# Side-chain substitutions in a minibinder against a Roseiflexus DNA polymerase beta domain

The target was a DNA polymerase beta domain protein region from Roseiflexus. Its site centred on strands bearing hydrophobic Ile33 and Leu79 and acidic Asp48 and Asp77, flanked by helices carrying Phe60, Glu61, Arg94 and Phe95. All structures and changes in binding were computational predictions, and none was tested experimentally.

Target sequence: MKWPDAQTVERALREWAQALAEQHSSVVRVGYIGSYARGDWGVGSDVDVVLIIAQSDLPFEQRAAAWDTTSLPVPVDLLVYTLDEWQNLPRDSRFAQVVEREARWVWER

Starting binder sequence: MEDELKRRFLALLDEEKRAYRNDPDARYILEKAERKASRQPSAESLKRAGEVYLESALAEIAPGEAAEMIERLLAWLRSN

Folding the sequences together gives this model.
Amino acid sequence: MKWPDAQTVERALREWAQALAEQHSSVVRVGYIGSYARGDWGVGSDVDVVLIIAQSDLPFEQRAAAWDTTSLPVPVDLLVYTLDEWQNLPRDSRFAQVVEREARWVWER
Amino acid sequence: MEDELKRRFLALLDEEKRAYRNDPDARYILEKAERKASRQPSAESLKRAGEVYLESALAEIAPGEAAEMIERLLAWLRSN
């Protein structure tokens, strides 16, 4: 059984992000982290997507469900940050360190 | 019955996502746990996948409130 490779996933993400930004003026930036970004993905890997939007009326835990990721070729873990939250991300958090080390940005307004 | 276990675990994850919305490490872990649990066809596979993922997450996170939250989720899975 073949699982989508990093090139396939990144191409799909670029296309998804472009379409998303055309539909939603709030989209600021799209990137991914995790095994696909590191290159150590395997069969069953999901892609960890970071979506930055200008603002949101939803609390963090409700945001991911509002975005349709079904066109992507692997399961998606979607993290949706507002620009303000992103700019104020605690620099000493493990998450911030992971992003700094390995994030790949595929779309930016 | 098995749908009941999955529904209860997903509801617990949702509750923790609300409680930890301002902790970026907890946010990442909980979103990933929700996705992995949502994909499971049975209670048995949900417990196995949840325990594997949460044990891995616990090993990589510093001691603190988020680690304690992960430990509570593990205890819940093991008890149910």

The 80-residue binder initially laid its second helix across the site, while its first helix and the following loop met the target's Glu61. Each mutant was made from, and compared with, the parent sequence, meaning the best design up to that point.

## 1. Binder positions 27 and 35

The first mutant carried tyrosine in place of Arg27 and methionine in place of Arg35, both in the second helix. Arg27 had lain against the target's Phe60 and Tyr81 and paired with Glu85, near the like-charged Arg63; Arg35 had touched Asp77 and hydrogen-bonded to the Val76 backbone. Together, the substitutions were predicted to preserve binding, and the parent was kept. The binder sat differently, however, with Tyr27 lacking a stable partner and Met35 grazing the target's Val98, so the tie said little about the arginines' value in the original pose.

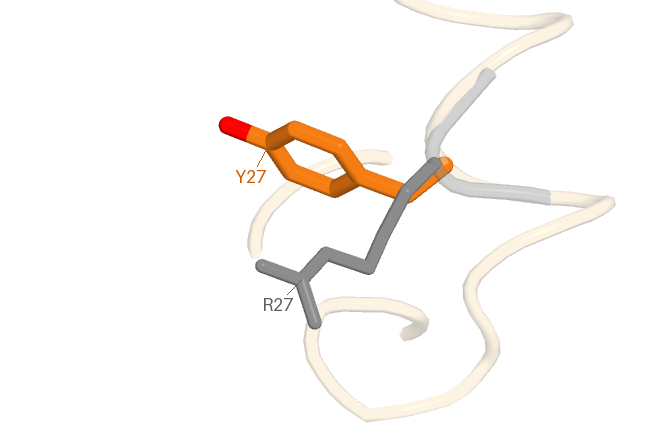
Tyrosine (orange) in place of Arg27 (gray), with the old binder laid onto the new pose; target residues, blue in close-ups, are too distant to appear. Each close-up shows one of several predicted models, with close polar atoms joined by dashes; the description keeps to bonds found in a majority of the models.

## 2. Binder position 21

Valine was placed at Arg21, a loop residue that rested on the target's Pro59 and formed a salt bridge with Glu61. The substitution was predicted to hurt binding and was discarded. No reliable binding arrangement emerged, perhaps because a short, uncharged side chain could not replace the link to Glu61.

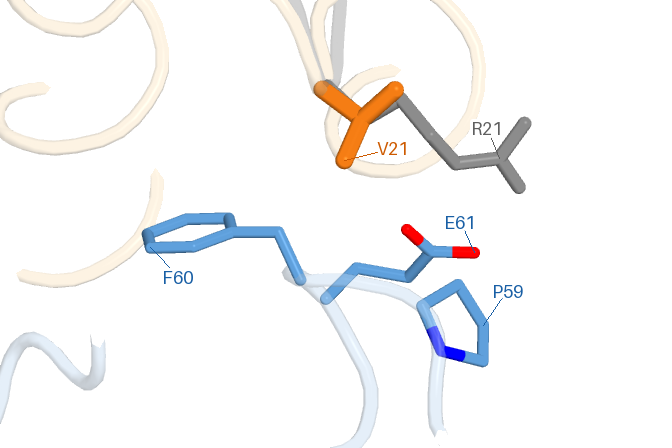
Valine in place of Arg21, laid onto the earlier pose beside target Pro59, Phe60 and Glu61.

## 3. Binder position 14

This mutant had glutamine in place of Asp14, a first-helix residue without a persistent target contact. It was expected to bind more avidly and became the parent sequence. Gln14 hydrogen-bonded to the backbone of the target's Glu61; elsewhere, the binder's Arg27 gained a bond to the Val80 backbone and Arg21 left Pro59. Removing a negative charge near Glu61 may have mattered as much as the new bonds.

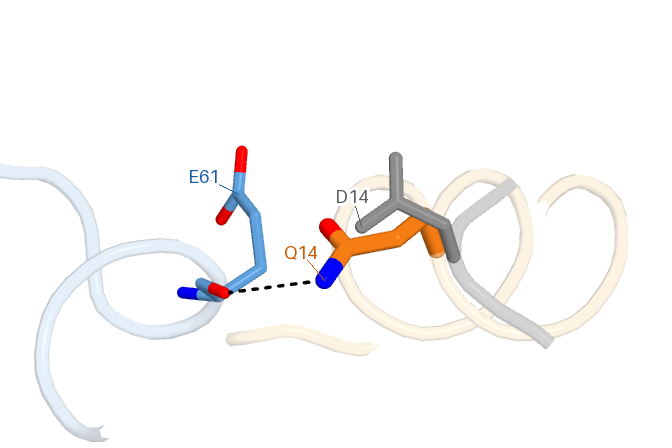
Glutamine in place of Asp14, with target Glu61.

## 4. Binder position 28

Tryptophan replaced Tyr28, which sat in the second helix against the target's Ile33, Asp48, Leu79 and Phe95 and hydrogen-bonded to Asp48. Predicted binding was tighter, and the substitution was carried forward. Trp28 kept the three hydrophobic partners and the hydrogen bond while also reaching Val98. The larger indole probably filled this pocket better, with its ring NH still available to the aspartate.

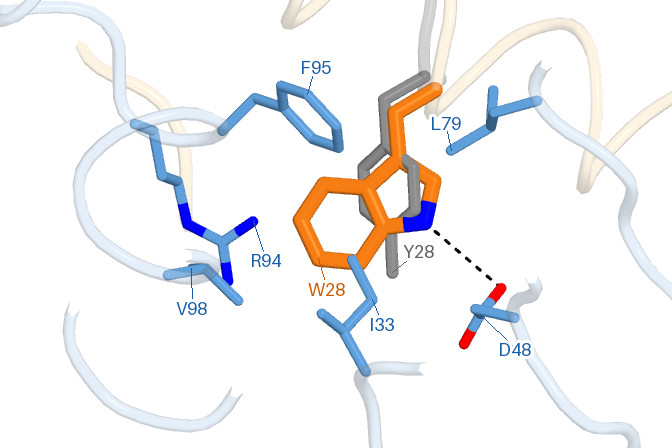
Tryptophan in place of Tyr28, among target Ile33, Asp48, Leu79, Phe95 and Val98.

## 5. Binder position 17

Glutamate was introduced at Lys17, which lay in the first helix against the target's Phe60 and Glu61 and bonded to the Glu61 backbone. Predicted affinity fell, so lysine stayed. Glu17 retained only the contact with Glu61, and the binder's Gln14 lost its backbone bond too. The combined loss of these contacts may have explained the decline in this parent.

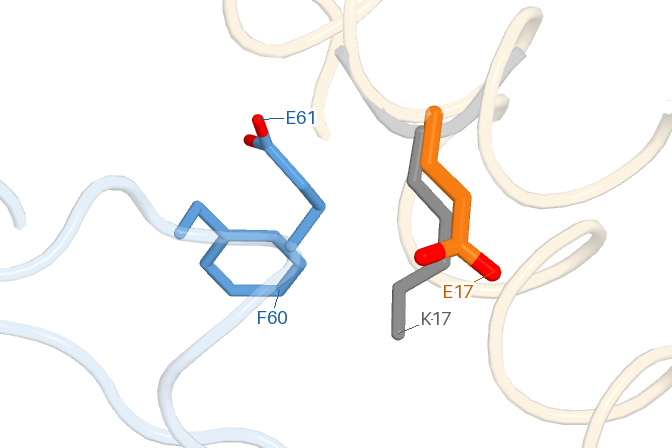
Glutamate in place of Lys17, with target Phe60 and Glu61.

## 6. Binder position 39

The next mutant had glutamate in place of Arg39, which touched the target's Pro75 from late in the second helix. The substitution tightened modelled binding and joined the parent sequence. Glu39 only brushed Pro75, but the binder's Arg35 gained a salt bridge with the target's Asp77. The benefit may have been indirect, with the new acid helping to position Arg35 one turn away.

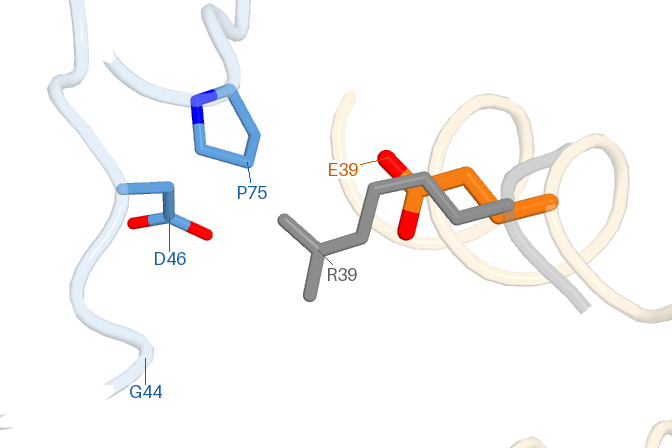
Glutamate in place of Arg39, with target Gly44, Asp46 and Pro75.

## 7. Binder position 42

Threonine was substituted for Ser42, a loop residue with no lasting target contact. This neither helped nor hurt predicted binding, and serine was retained. Thr42 also stayed clear of the target, so its extra methyl group presumably had nothing to engage.

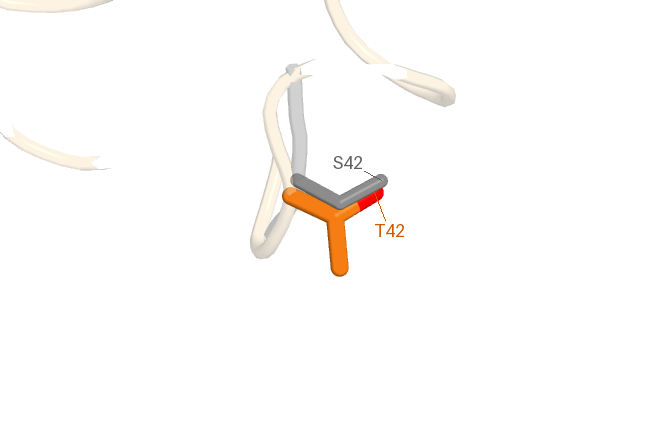
Threonine in place of Ser42, with no target residue close enough to draw.

## 8. Binder position 32

Isoleucine replaced Lys32, which formed salt bridges from the second helix to the target's Asp46, Asp48 and Asp77. The mutant was expected to bind about as well as the parent, which was kept. Ile32 still touched Asp77 but made none of the bridges. Those ion pairs may have returned little more than the cost of stripping water from their charges.

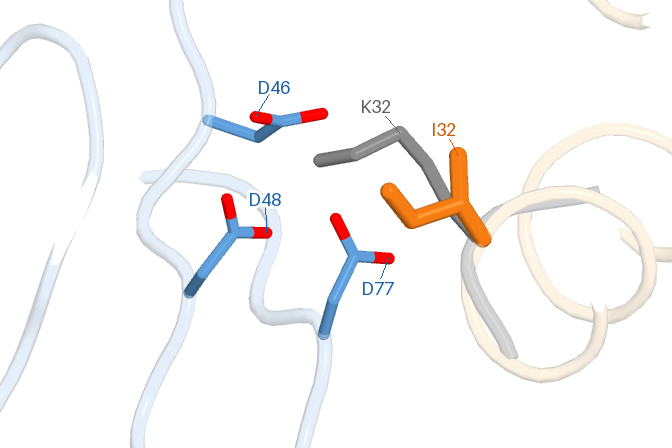
Isoleucine in place of Lys32, with target Asp46, Asp48 and Asp77.

## 9. Binder position 27

Tryptophan was placed at Arg27, which lay against the target's Phe60 and Tyr81, near Arg63, and bonded to Glu85 and the Val80 backbone. Predicted binding was far looser, and the mutant was dropped. It could not be placed reliably on the target. Since the tyrosine mutant had also failed to keep the original pose, this spot may have suited a flexible cation better than a rigid ring.

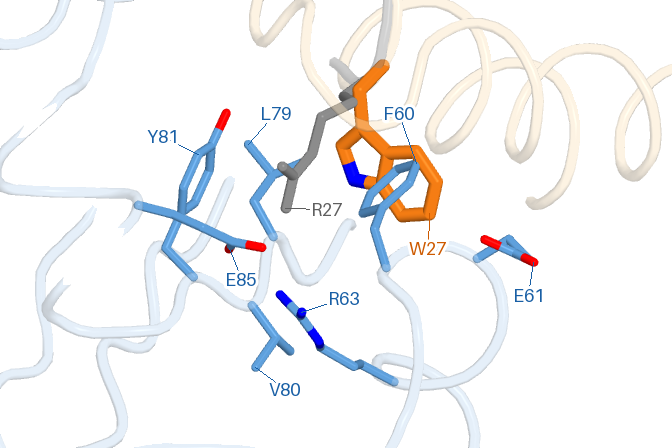
Tryptophan in place of Arg27, laid onto the earlier pose near target Phe60, Arg63, Val80, Tyr81 and Glu85.

## 10. Binder positions 35 and 60

This mutant combined tyrosine in place of Arg35 with glutamine in place of the binder's third-helix Glu60. Arg35 had touched the target's Pro75 and bridged Asp46 and Asp77, while Glu60 had paired with Arg94. Computed affinity dropped sharply, and neither substitution was kept. Tyr35 met only Pro75, and Gln60 held Arg94 through a hydrogen bond alone. Lost charge pairing was a plausible cause, although the two positions could not be separated.

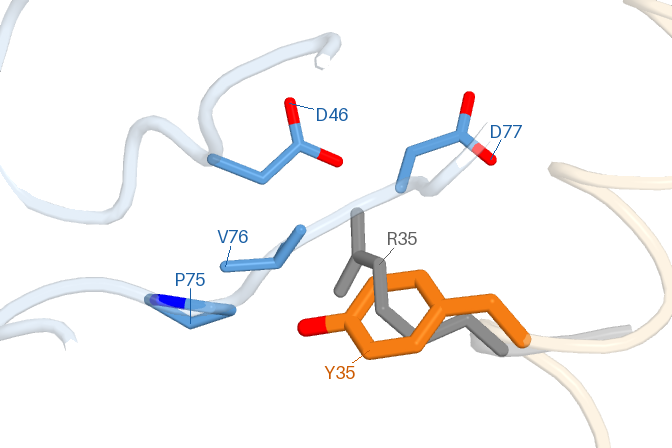
Tyrosine in place of Arg35, with target Asp46, Pro75, Val76 and Asp77.

## 11. Binder positions 18 and 25

Leucine replaced Arg18, which touched the target's Glu61 from the first helix, and glycine replaced Asp25, which lay against Ser93 and Arg94 and bonded to the backbone of Arg94 and Phe95. The pair greatly loosened predicted binding and was rejected. No dependable pose was found. Glycine could not reproduce those side-chain bonds and may have destabilised the start of the second helix, but the leucine could also have contributed.

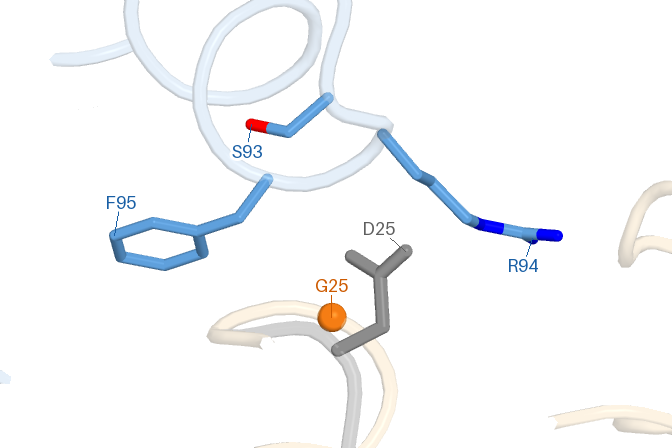
Glycine in place of Asp25, with target Ser93, Arg94 and Phe95.

## 12. Binder positions 2 and 17

Aspartate was placed at Glu2, which had no regular target partner, and methionine at Lys17, which touched the target's Phe60 and Glu61 and bonded to the latter's backbone. Predicted binding was neither helped nor hurt, so the parent stood. Asp2 remained uninvolved, Met17 kept both packing contacts without the bond, and the binder's Gln14 settled against Glu61. A long neutral side chain apparently sufficed at position 17.

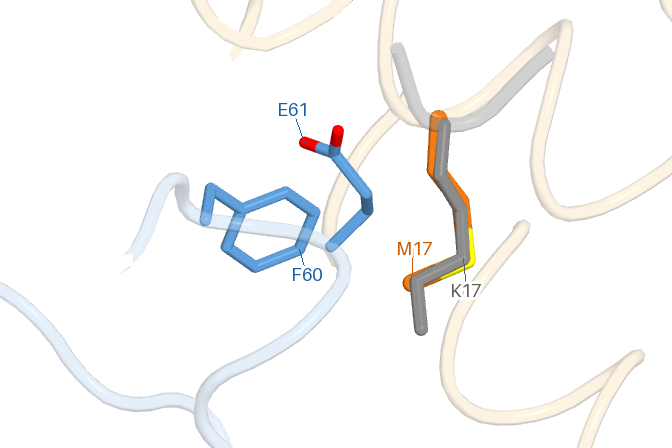
Methionine in place of Lys17, with target Phe60 and Glu61.

## 13. Binder positions 1 and 31

This mutant carried serine in place of Met1, which made no sustained target contact, and valine in place of Glu31, which lay in the second helix against the target's Phe60 and Leu79. It was expected to bind more avidly, and both substitutions entered the parent sequence. Ser1 stayed off the interface, while Val31 kept both partners and added Asp77. The binder's Lys17 lost Phe60 and its backbone bond, and Arg27 lost its bond to Val80. Exchanging an acid for a nonpolar group on a hydrophobic surface was the likelier source of the gain, though valine was not examined alone.

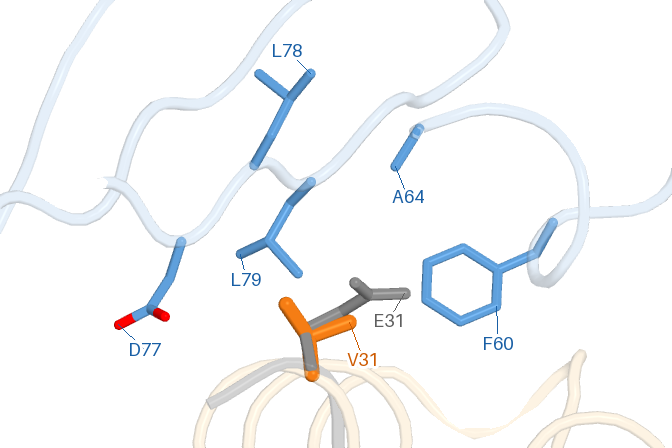
Valine in place of Glu31, with target Phe60, Asp77 and Leu79.

## 14. Binder positions 25 and 35

Glutamate in place of Asp25 was combined with tyrosine in place of Arg35. Asp25 had bonded to the backbone of the target's Arg94 and Phe95, and Arg35 had bridged Asp46 and Asp77. Predicted binding was much looser, and the parent was retained. The mutant had no trustworthy pose. The longer acid may have overshot the backbone, and tyrosine could not form salt bridges, but each position had only ever been changed alongside another.

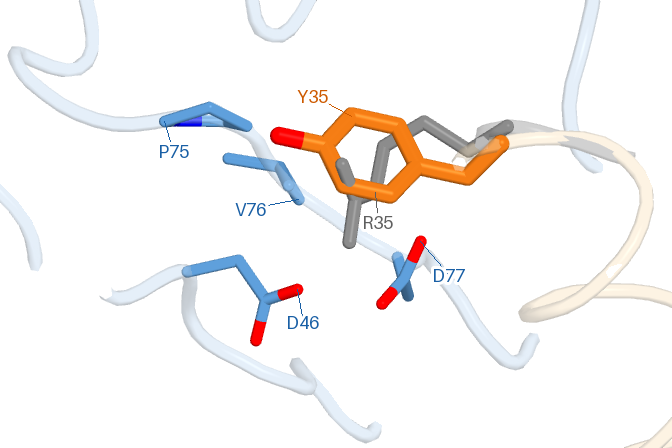
Tyrosine in place of Arg35, laid onto the earlier pose beside target Asp46, Pro75, Val76 and Asp77.

## 15. Binder position 28

Arginine replaced Trp28, which contacted the target's Ile33, Leu79, Phe95 and Val98 and hydrogen-bonded to Asp48. Modelled affinity declined, so tryptophan stayed. Arg28 formed a salt bridge with Asp48 and kept the other partners except Val98, while the binder's Asp25 lost Ser93. The ion pair probably did not repay burying a charge and giving up the broad aromatic surface.

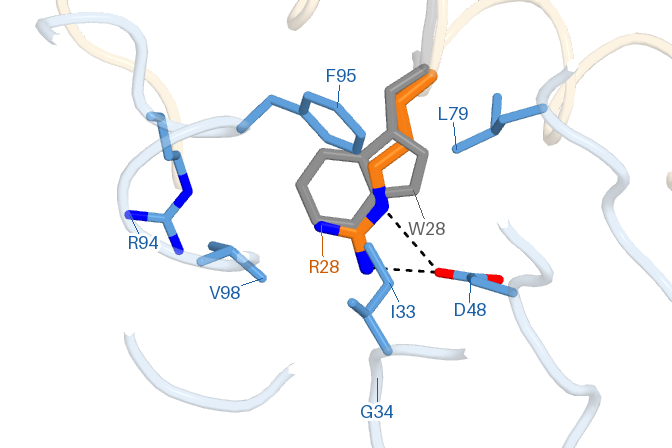
Arginine in place of Trp28, among target Ile33, Asp48, Leu79, Phe95 and Val98.

## 16. Binder position 14

Tyrosine was placed at Gln14, which hydrogen-bonded to the backbone of the target's Glu61. The substitution preserved predicted binding and was not adopted. Tyr14 leaned on Glu61 without the bond. That two such different neutral residues served equally suggested that losing the aspartate's charge had been the useful change.

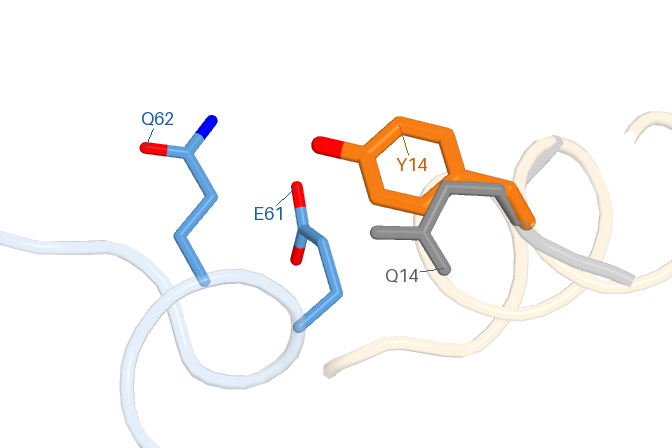
Tyrosine in place of Gln14, with target Glu61 and Gln62.

## 17. Binder position 24

Alanine replaced Pro24, which opened the second helix against the target's Leu89, Pro90 and Phe95. Predicted binding was essentially unaffected, and proline remained. Ala24 touched only Phe95, suggesting that the other two contacts contributed little.

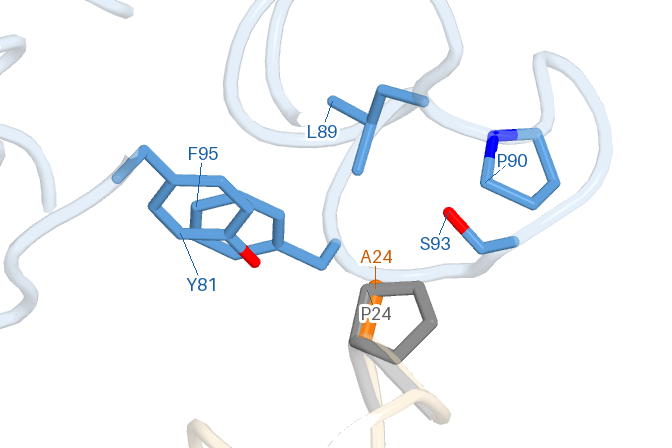
Alanine in place of Pro24, with target Leu89, Pro90 and Phe95.

## 18. Binder position 17

Aspartate was introduced at Lys17, which by now touched only the target's Glu61. The mutant was expected to bind about as well as the parent, which was kept. Asp17 still met Glu61. Elsewhere, the binder's Arg27 bonded to Tyr81 and moved away from Arg63, while Arg18 lost Glu61 and Val31 lost Phe60. Lysine had fewer contacts to forfeit than when glutamate was tried, which may explain the tolerance; negative charge alone did not account for both results.

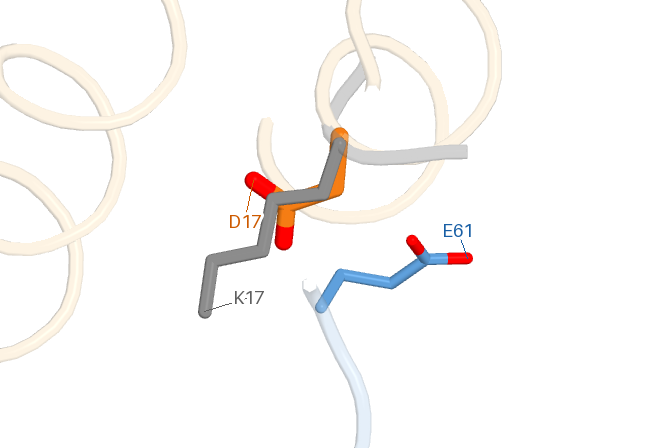
Aspartate in place of Lys17, with target Glu61.

## The best design and what the target favoured

The best design was mutant 13, carrying Ser1, Gln14, Trp28, Val31 and Glu39. It was predicted to bind far better than the starting binder, with a confidently modelled interface.

Final binder sequence: SEDELKRRFLALLQEEKRAYRNDPDARWILVKAERKASEQPSAESLKRAGEVYLESALAEIAPGEAAEMIERLLAWLRSN

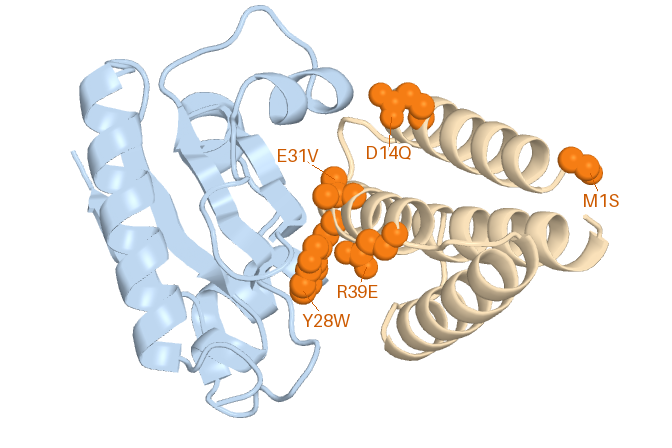
The final complex, with the target pale blue, the binder pale orange and the side chains that differ from the start as orange spheres.

The predictions favoured a hydrophobic centre on the binder's second helix. Position 28 was best served by tryptophan, covering the target's Ile33, Leu79, Phe95 and Val98 while bonding to Asp48, and position 31 probably by a small nonpolar residue against Phe60 and Leu79.

Around this centre, they favoured binder arginines at position 21 for the target's Glu61 and at 27 for Glu85, a neutral residue at 14 and glutamate at 39. Evidence from paired substitutions also supported keeping the binder's Asp25 against the Arg94 and Phe95 backbone, Arg35 against Asp46 and Asp77, and, more tentatively, Arg18 and Glu60. Binder positions 24, 32 and 42 tolerated the replacements tried, and 17 was partly permissive. The changes to avoid, on these predictions, were a buried charge at 28, a bulky ring at 27 or probably 35, a short hydrophobic residue at 21, and probably any change in side-chain length at 25.